# Reading a minibinder interface against a DUF982 protein, edit by edit

The target was a DUF982 domain-containing protein from the Rhizobium/Agrobacterium group, and the sequence may cover just one domain.

Target: MKQQAESVSVVWPQPVLVRIGYGSSEVVEGPERAIEMLQHRWPSRRGLHYDRAKNACILAAARNSSPHVAREEFIAAALEADVLAH

Starting minibinder (91 residues): SAAASRARNRRILRLFKAFLIRMRRVLRRRPDSPESREMRRELDELAARIERVLEDEESSEEELREAREAFSEFLEEWSSSPEFAELLEEL

Predicted complex (target, then binder):
């Protein structure tokens, strides 16, 4: 059912942990949360992976591509920005 | 809450609109064809629809959800097109 599937947020089976600044790690559970972090919270260390992650997360949030692909791109962007946490 | 959901949907729609604007710029550089003309027309209509919903501060949650659905339907419609796949790789 297309309408019902679009009402449920896409989530990753394993979330990604990031730490921006000195605070606690933040849990990024899926591409919608990832987009918000990339747009509003992300540090200035941005490059090719930042751009790829934004595109991939938008496509996954729109259910046009695999959520796993978006997760991989988001991890690459977090490594690029030195914010990936454990 | 309904207010938090509304705010999130509006933020996501702004990101969808920005994505469509980038797609339009890439499309301008591609050869003119019946397929690319149809894609441009549909892209422009979708961007305008999203803009109208965002400009209306009193848009309902249903209208916001329907705009998000329209974006997903646009992507799904073109998902089997090799030309569309090339466009996505250029973004």
């Amino acid at each position: 059912m297309k309408q019902q599937a679009e009402s449920v947020s896409v989530v990753w089976p394993q979330p990604v942990l990031v730490r921006i600044g000195y605070g606690s790690s933040e849990v990024v559970e899926g591409p919608e949360r990832a987009i918000e972090m990339l747009q509003h919270r992300w540090p200035s260390r941005r490059g090719l992976h930042y751009d790829r992650a934004k595109n991939a997360c938008i496509l996954a949030a729109a259910r046009n591509s695999s959520p796993h692909v978006a997760r991989e791109e988001f991890i690459a962007a977090a490594l690029e920005a030195d914010v990936l946490a454990h | 809450s309904a207010a938090a959901s509304r705010a999130r949907n509006r933020r996501i729609l702004r990101l969808f609109k920005a994505f469509l604007i980038r797609m339009r710029r890439v499309l301008r550089r591609r050869p003119d064809s019946p397929e690319s003309r149809e894609m441009r027309r549909e892209l422009d209509e979708l961007a305008a629809r999203i803009e109208r919903v965002l400009e209306d501060e009193e848009s309902s949650e249903e209208e916001l959800r329907e705009a998000r659905e329209a974006f997903s339907e646009f992507l799904e419609e073109w998902s089997s097109s090799p030309e569309f796949a090339e466009l996505l790789e250029e973004l």

The site was mostly helical, with a hydrophobic patch (target I35, I58, L59 and A62) bordered by acidic E32 and E36 and polar Q39, N55 and N64. The binder met it mainly with helices 1 and 3. Every structure and binding verdict here came from computation rather than experiment.

Each step was made on, and compared with, the best design so far, called the parent. Edited positions always belong to the binder.

## Step 1: Position 5

The edit was S to E at position 5, a helix 1 serine with no consistent target contact. Predicted binding was essentially unaffected, and the parent stayed. The glutamate found no steady partner either, so its charge probably sat too far away to matter.

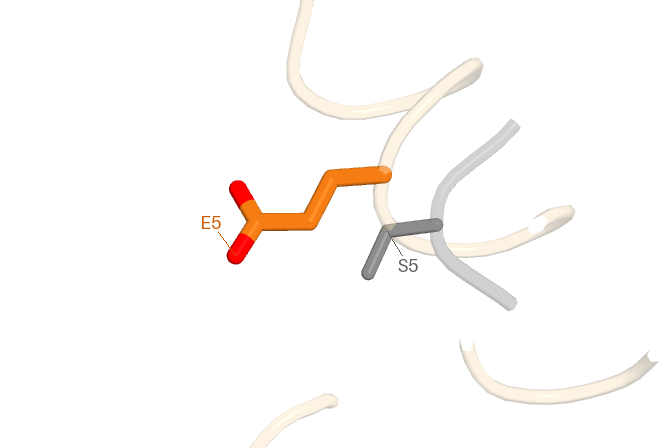
S to E at position 5, with the old side chain gray, the new one orange, and no target residue (blue in close-ups) near enough to draw. Throughout, dashed lines are the polar contacts of just the one model drawn; some don't hold up in repeat predictions, and the text doesn't count them.

## Step 2: Positions 72 and 75

Helix 3 received S to A at position 72 and L to E at position 75. S72 had hydrogen-bonded to the backbone of target A62, while L75 lay against target L59 and N64.

The modelled complex was looser than the parent's, and both edits were dropped. A72 still touched target A62, and E75 formed a salt bridge with target R63. That ion pair apparently could not repay the lost hydrogen bond and leucine packing.

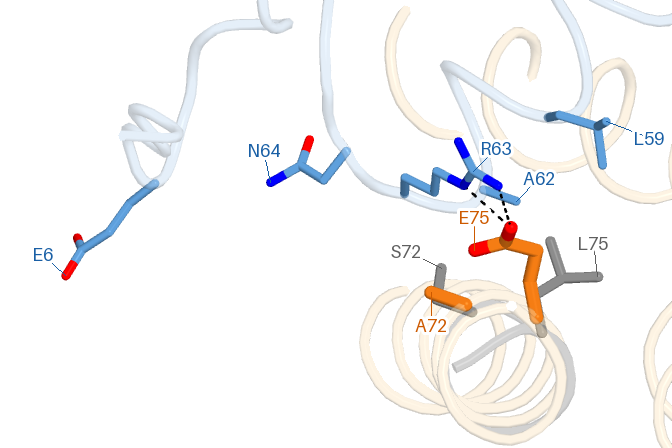
S to A at position 72 and L to E at position 75, beside target L59, A62, R63 and N64.

## Step 3: Positions 8, 12, 69 and 71

This step combined R to E at position 8, I to L at position 12, E to D at position 69 and F to I at position 71. In helix 1, R8 had salt-bridged target E32, which I12 also touched. In helix 3, F71 covered target I58 and A62, while E69 had no steady partner.

Binding was predicted to weaken sharply, so the parent remained. The variant could not be placed reliably. Repulsion between binder E8 and target E32 was one plausible cause, and losing the aromatic ring another.

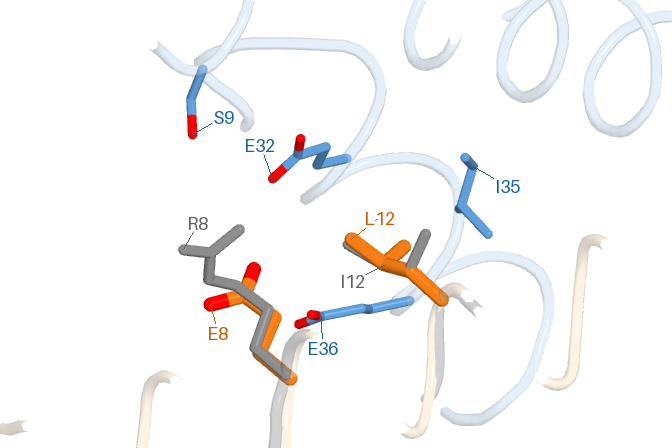
R to E at position 8 and I to L at position 12, overlaid on the parent's pose near target S9, E32, I35 and E36.

## Step 4: Position 8

R to F at position 8 changed only the helix 1 arginine paired with target E32. Versus the parent, this was a far weaker binder in the prediction, and it was discarded. No dependable binding geometry emerged. A phenyl ring cannot replace a salt bridge, which suggested that positive charge mattered here.

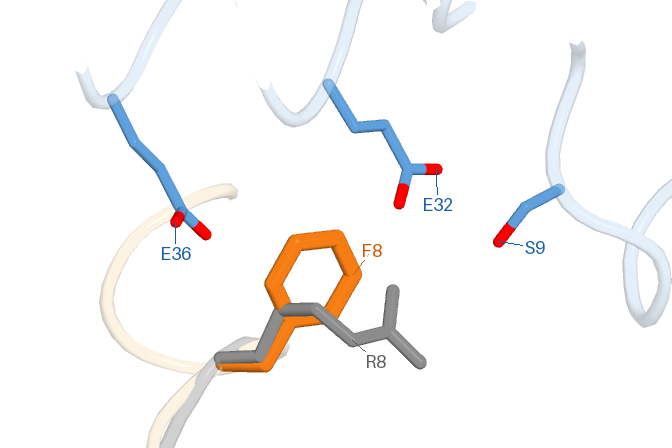
R to F at position 8, overlaid on the parent's pose near target S9, E32 and E36.

## Step 5: Positions 68 and 88

The edits were R to P at position 68 and L to T at position 88. R68 had also salt-bridged target E32, from helix 3, while L88 in helix 4 only grazed target L59.

Computed binding suffered badly, and neither edit was kept. The binder's placement was uncertain. Proline removed the charge and may have distorted the helix, though the threonine could have contributed too.

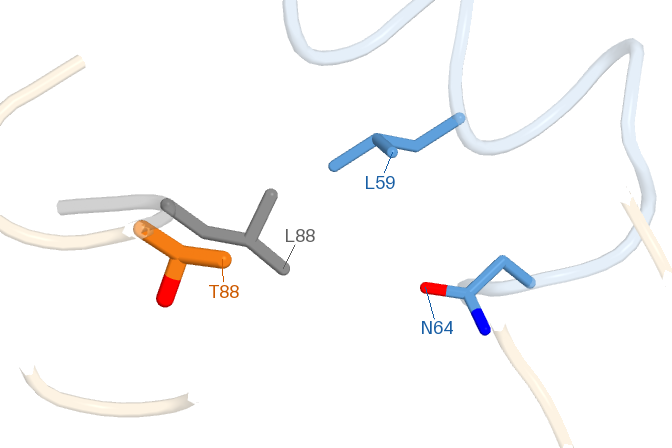
L to T at position 88, overlaid on the parent's pose near target L59 and N64.

## Step 6: Position 72

S to Y at position 72 replaced the serine bonded to the backbone of target A62. The predicted complex was much looser, so the serine stayed. No trustworthy contacts could be read, but tyrosine was probably too bulky for such a close approach to the target backbone.

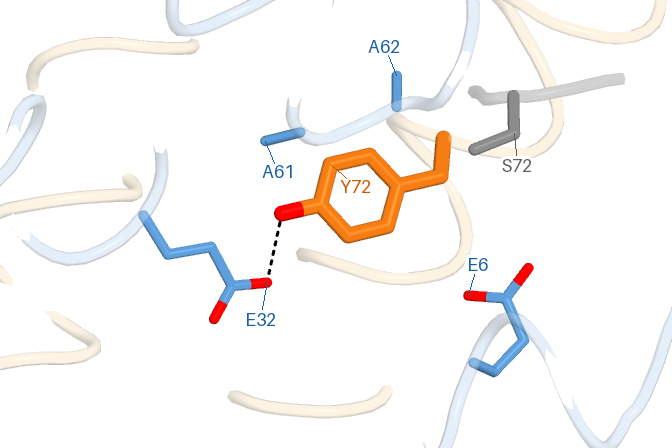
S to Y at position 72, with target E6, E32, A61 and A62.

## Step 7: Positions 19 and 91

F to M at position 19 came with L to M at position 91. F19, in helix 1, had rested on target N55, I58 and L59, and the terminal loop residue L91 brushed target N55.

With these edits, binding was expected to weaken, and the parent stood. Both methionines kept their predecessors' partners, so the contacts did not explain the loss. A rigid ring may have fitted position 19 better than a flexible chain.

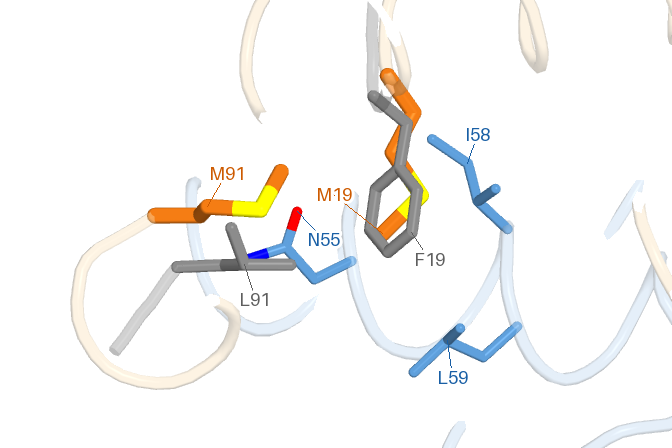
F to M at position 19 and L to M at position 91, with target N55, I58 and L59.

## Step 8: Position 19

F to L at position 19 replaced that same ring over target N55, I58 and L59, this time alone. The variant was predicted to be the weaker binder and was set aside.

L19 reached only target I58. The binder also shifted, separating its R11 from target E36 and its L75 from target N64. The larger ring likely helped seat the whole interface.

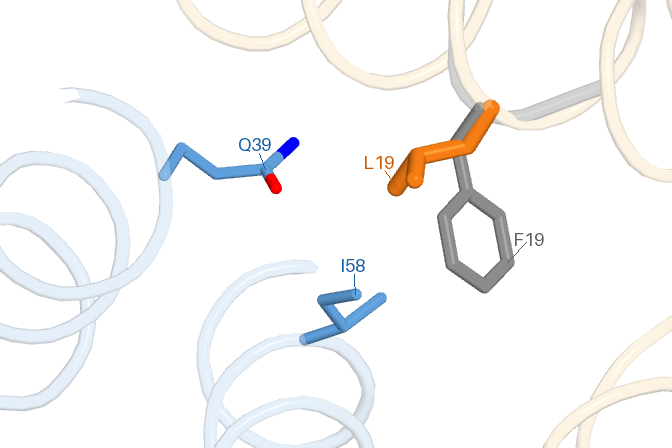
F to L at position 19, with the parent overlaid on the new pose near target Q39 and I58.

## Step 9: Positions 12, 26, 76 and 80

The edits were I to M at position 12 and V to Q at position 26 in helix 1, plus E to A at position 76 and S to R at position 80 in helix 3. I12 had leaned on target E32, E76 skimmed target N64, and the others had no regular contact.

Predicted binding improved, and this became the parent. M12 touched target I35 as well as E32, the other edited positions gained nothing, and binder F19 lost contact with target N55. Methionine's longer reach was a plausible explanation, but it was never tested alone.

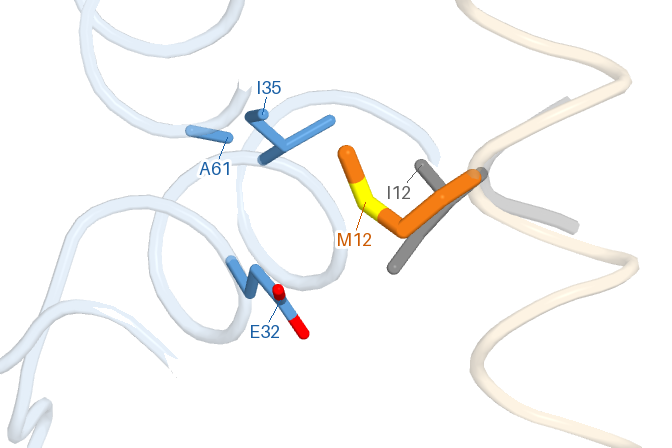
I to M at position 12, with target E32, I35 and A61.

## Step 10: Position 22

R to I at position 22 replaced a helix 1 arginine that hydrogen-bonded to target N55. The computed complex was far looser than the parent's, so arginine was retained. I22 made no lasting contact, presumably because a short, nonpolar side chain could neither reach nor bond to the amide.

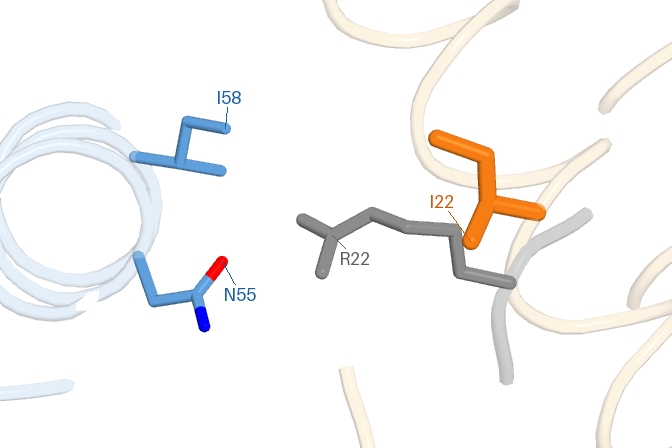
R to I at position 22, with target N55 and I58.

## Step 11: Positions 68 and 91

R to T at position 68 was paired with L to F at position 91. R68 had bridged to target E32, and L91 lightly touched target N55.

Binding was predicted to fall steeply, and both edits were dropped. The complex had no reliable arrangement. With no proline involved this time, the missing salt bridge became a stronger suspect, although F91 could not be excluded.

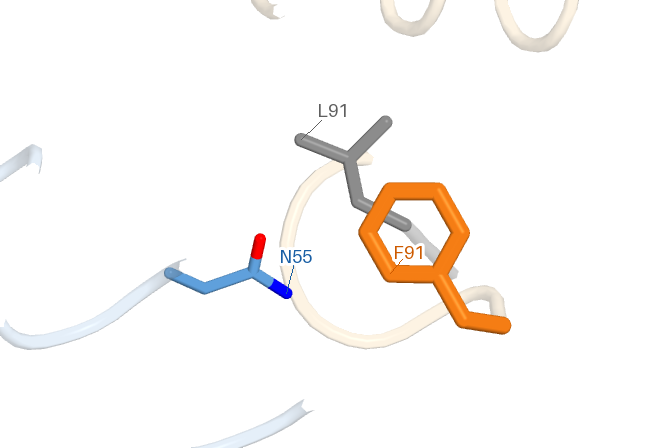
L to F at position 91, overlaid on the parent's pose near target N55.

## Step 12: Position 15

L to V at position 15 changed a helix 1 residue lying against target I35 and Q39. Versus the parent, the variant was predicted to be a much stronger binder, and it became the new parent.

V15 kept target I35 and exchanged polar Q39 for I58. The compact, branched side chain probably nested better between the two isoleucines.

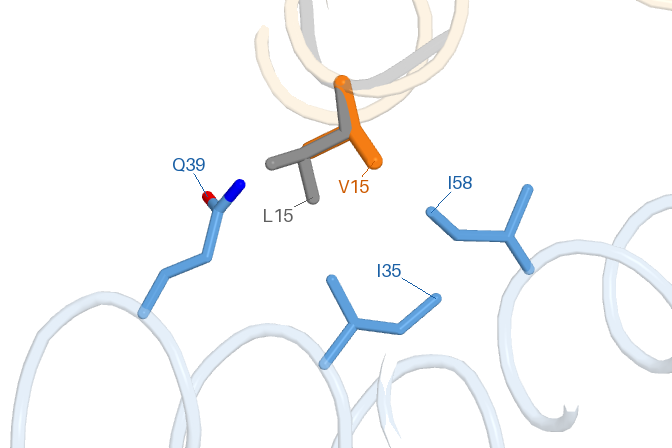
L to V at position 15, with target I35, Q39 and I58.

## Step 13: Positions 19, 22, 76 and 88

This step made F to H at position 19, R to H at position 22, A to T at position 76 and L to I at position 88. In the parent, F19 covered target I58 and R22 bonded to target N55. A76 grazed target N64, and L88 grazed target N55 and L59.

Modelled binding suffered heavily, so the parent stayed. H19 kept target I58 and hydrogen-bonded to N55, while T76 bonded to target N64. I88 remained marginal, and H22 lost contact. The new bonds apparently could not offset losing the arginine and making the ring more polar.

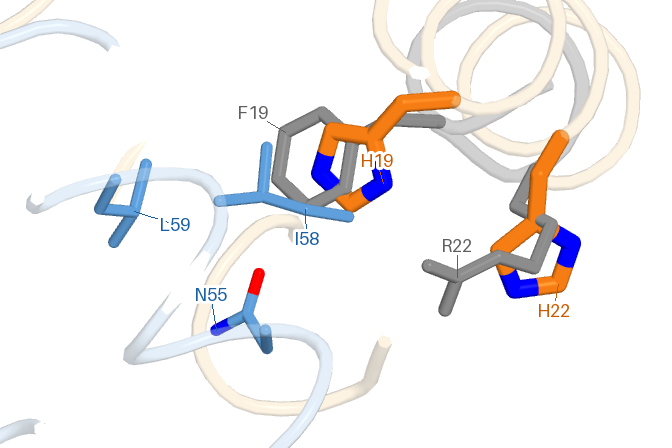
F to H at position 19 and R to H at position 22, with target N55, I58 and L59.

## Step 14: Positions 68 and 76

R to F at position 68 and A to V at position 76 replaced helix 3's partner for target E32 and a residue just reaching target N64.

The predicted complex was far looser, and the edits were discarded. Its geometry was unresolved. Proline, threonine and phenylalanine at position 68 had all accompanied large losses, implicating the salt bridge without isolating it.

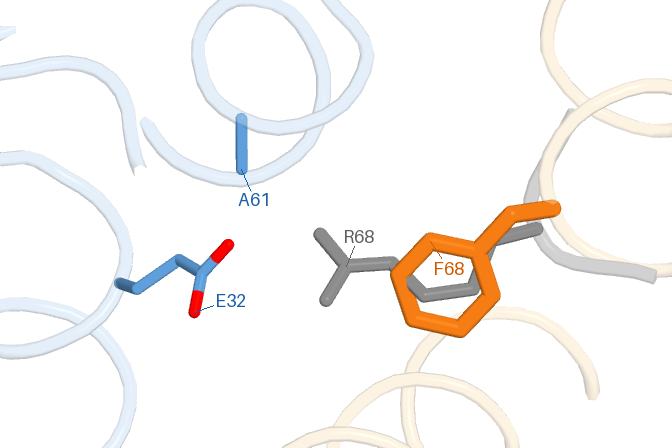
R to F at position 68, overlaid on the parent's pose near target E32 and A61.

## Step 15: Positions 15 and 75

The edits were V to H at position 15 and L to Q at position 75. V15 had sat against target I35 and I58, and L75 against target L59 and N64.

Binding was computed to weaken, and the parent was kept. H15 touched target I35 and Q39 and hydrogen-bonded to E36, while Q75 retained the leucine's partners. Binder F16, S72 and L88 gained contacts with target A61, N64 and L59, respectively. The cost of stripping water from polar side chains may have outweighed these additions.

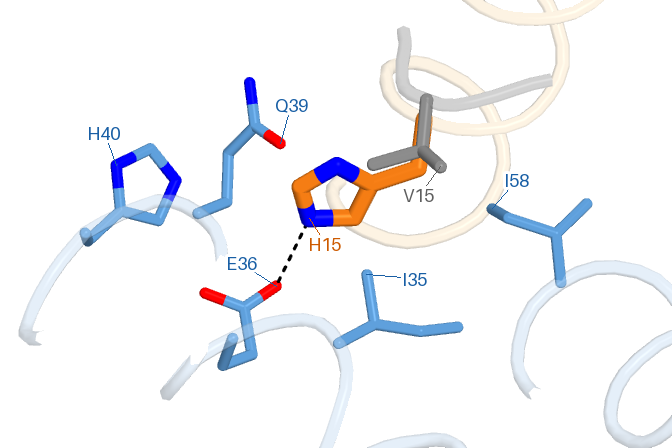
V to H at position 15, with target I35, E36, Q39, H40 and I58.

## Step 16: Positions 11 and 23

Helix 1 received R to F at position 11 and M to K at position 23. R11 had salt-bridged target E36, while M23 had no stable contact. This variant was predicted to be the stronger binder, and both edits were kept.

F11 lay across target I35, E36 and H40, and K23 found no steady partner. Binder S79 gained a hydrogen bond to target N64, binder L91 settled against target D51 and R52, and binder L75 left target L59. Aromatic packing plausibly outweighed the salt bridge, though the edits were not separated.

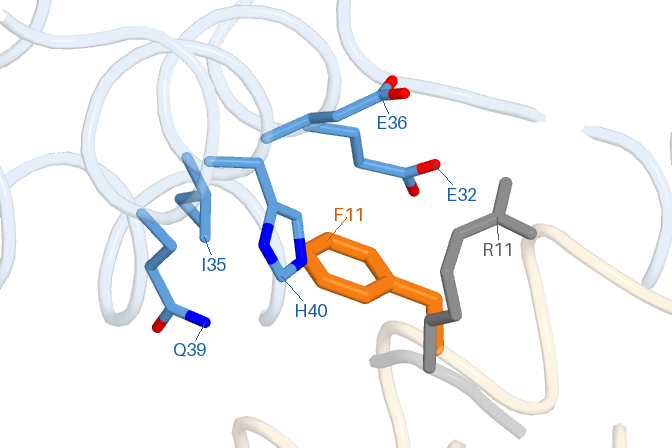
R to F at position 11, with target E32, I35, E36, Q39 and H40.

## The final design

The best design came from step 16 and also carried the edits of steps 9 and 12. It was predicted to bind far better than the start, with a confidently modelled interface.

Final sequence: SAAASRARNRFMLRVFKAFLIRKRRQLRRRPDSPESREMRRELDELAARIERVLEDEESSEEELREAREAFSEFLAEWSRSPEFAELLEEL

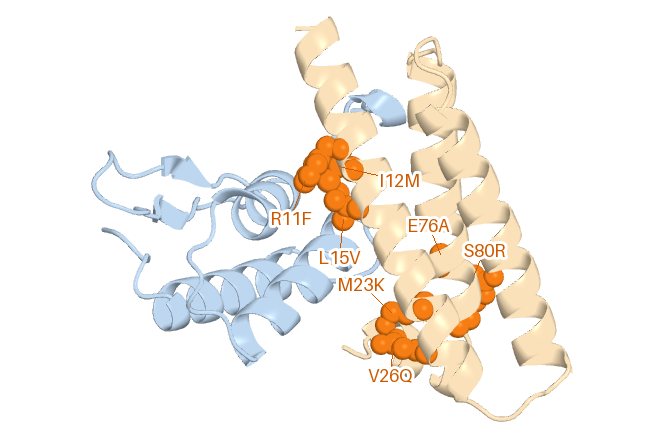
The final complex, with the target pale blue, the binder pale orange, and side chains differing from the start as orange spheres.

## What this target wants from a binder

The predictions favored arginines at binder positions 8 and 68, both paired with target E32, whereas the salt bridge to target E36 was dispensable. Around target I35 and I58, they favored fitted hydrophobic side chains: valine at 15 and phenylalanine at 19 most clearly, with phenylalanine at 11 and methionine at 12 supported by combined edits. Binder F16 and F71 completed that surface.

At the rim, they favored a small hydrogen-bonding serine at 72 and, less certainly, leucine at 75. Arginine was preferred at 22, although its bond to target N55 was absent from the final model.

The changes to avoid, by these predictions, were removing either partner of target E32, adding bulk at 72, replacing the phenyl ring at 19, and trading hydrophobic packing at 15, 19 or 75 for polar contacts.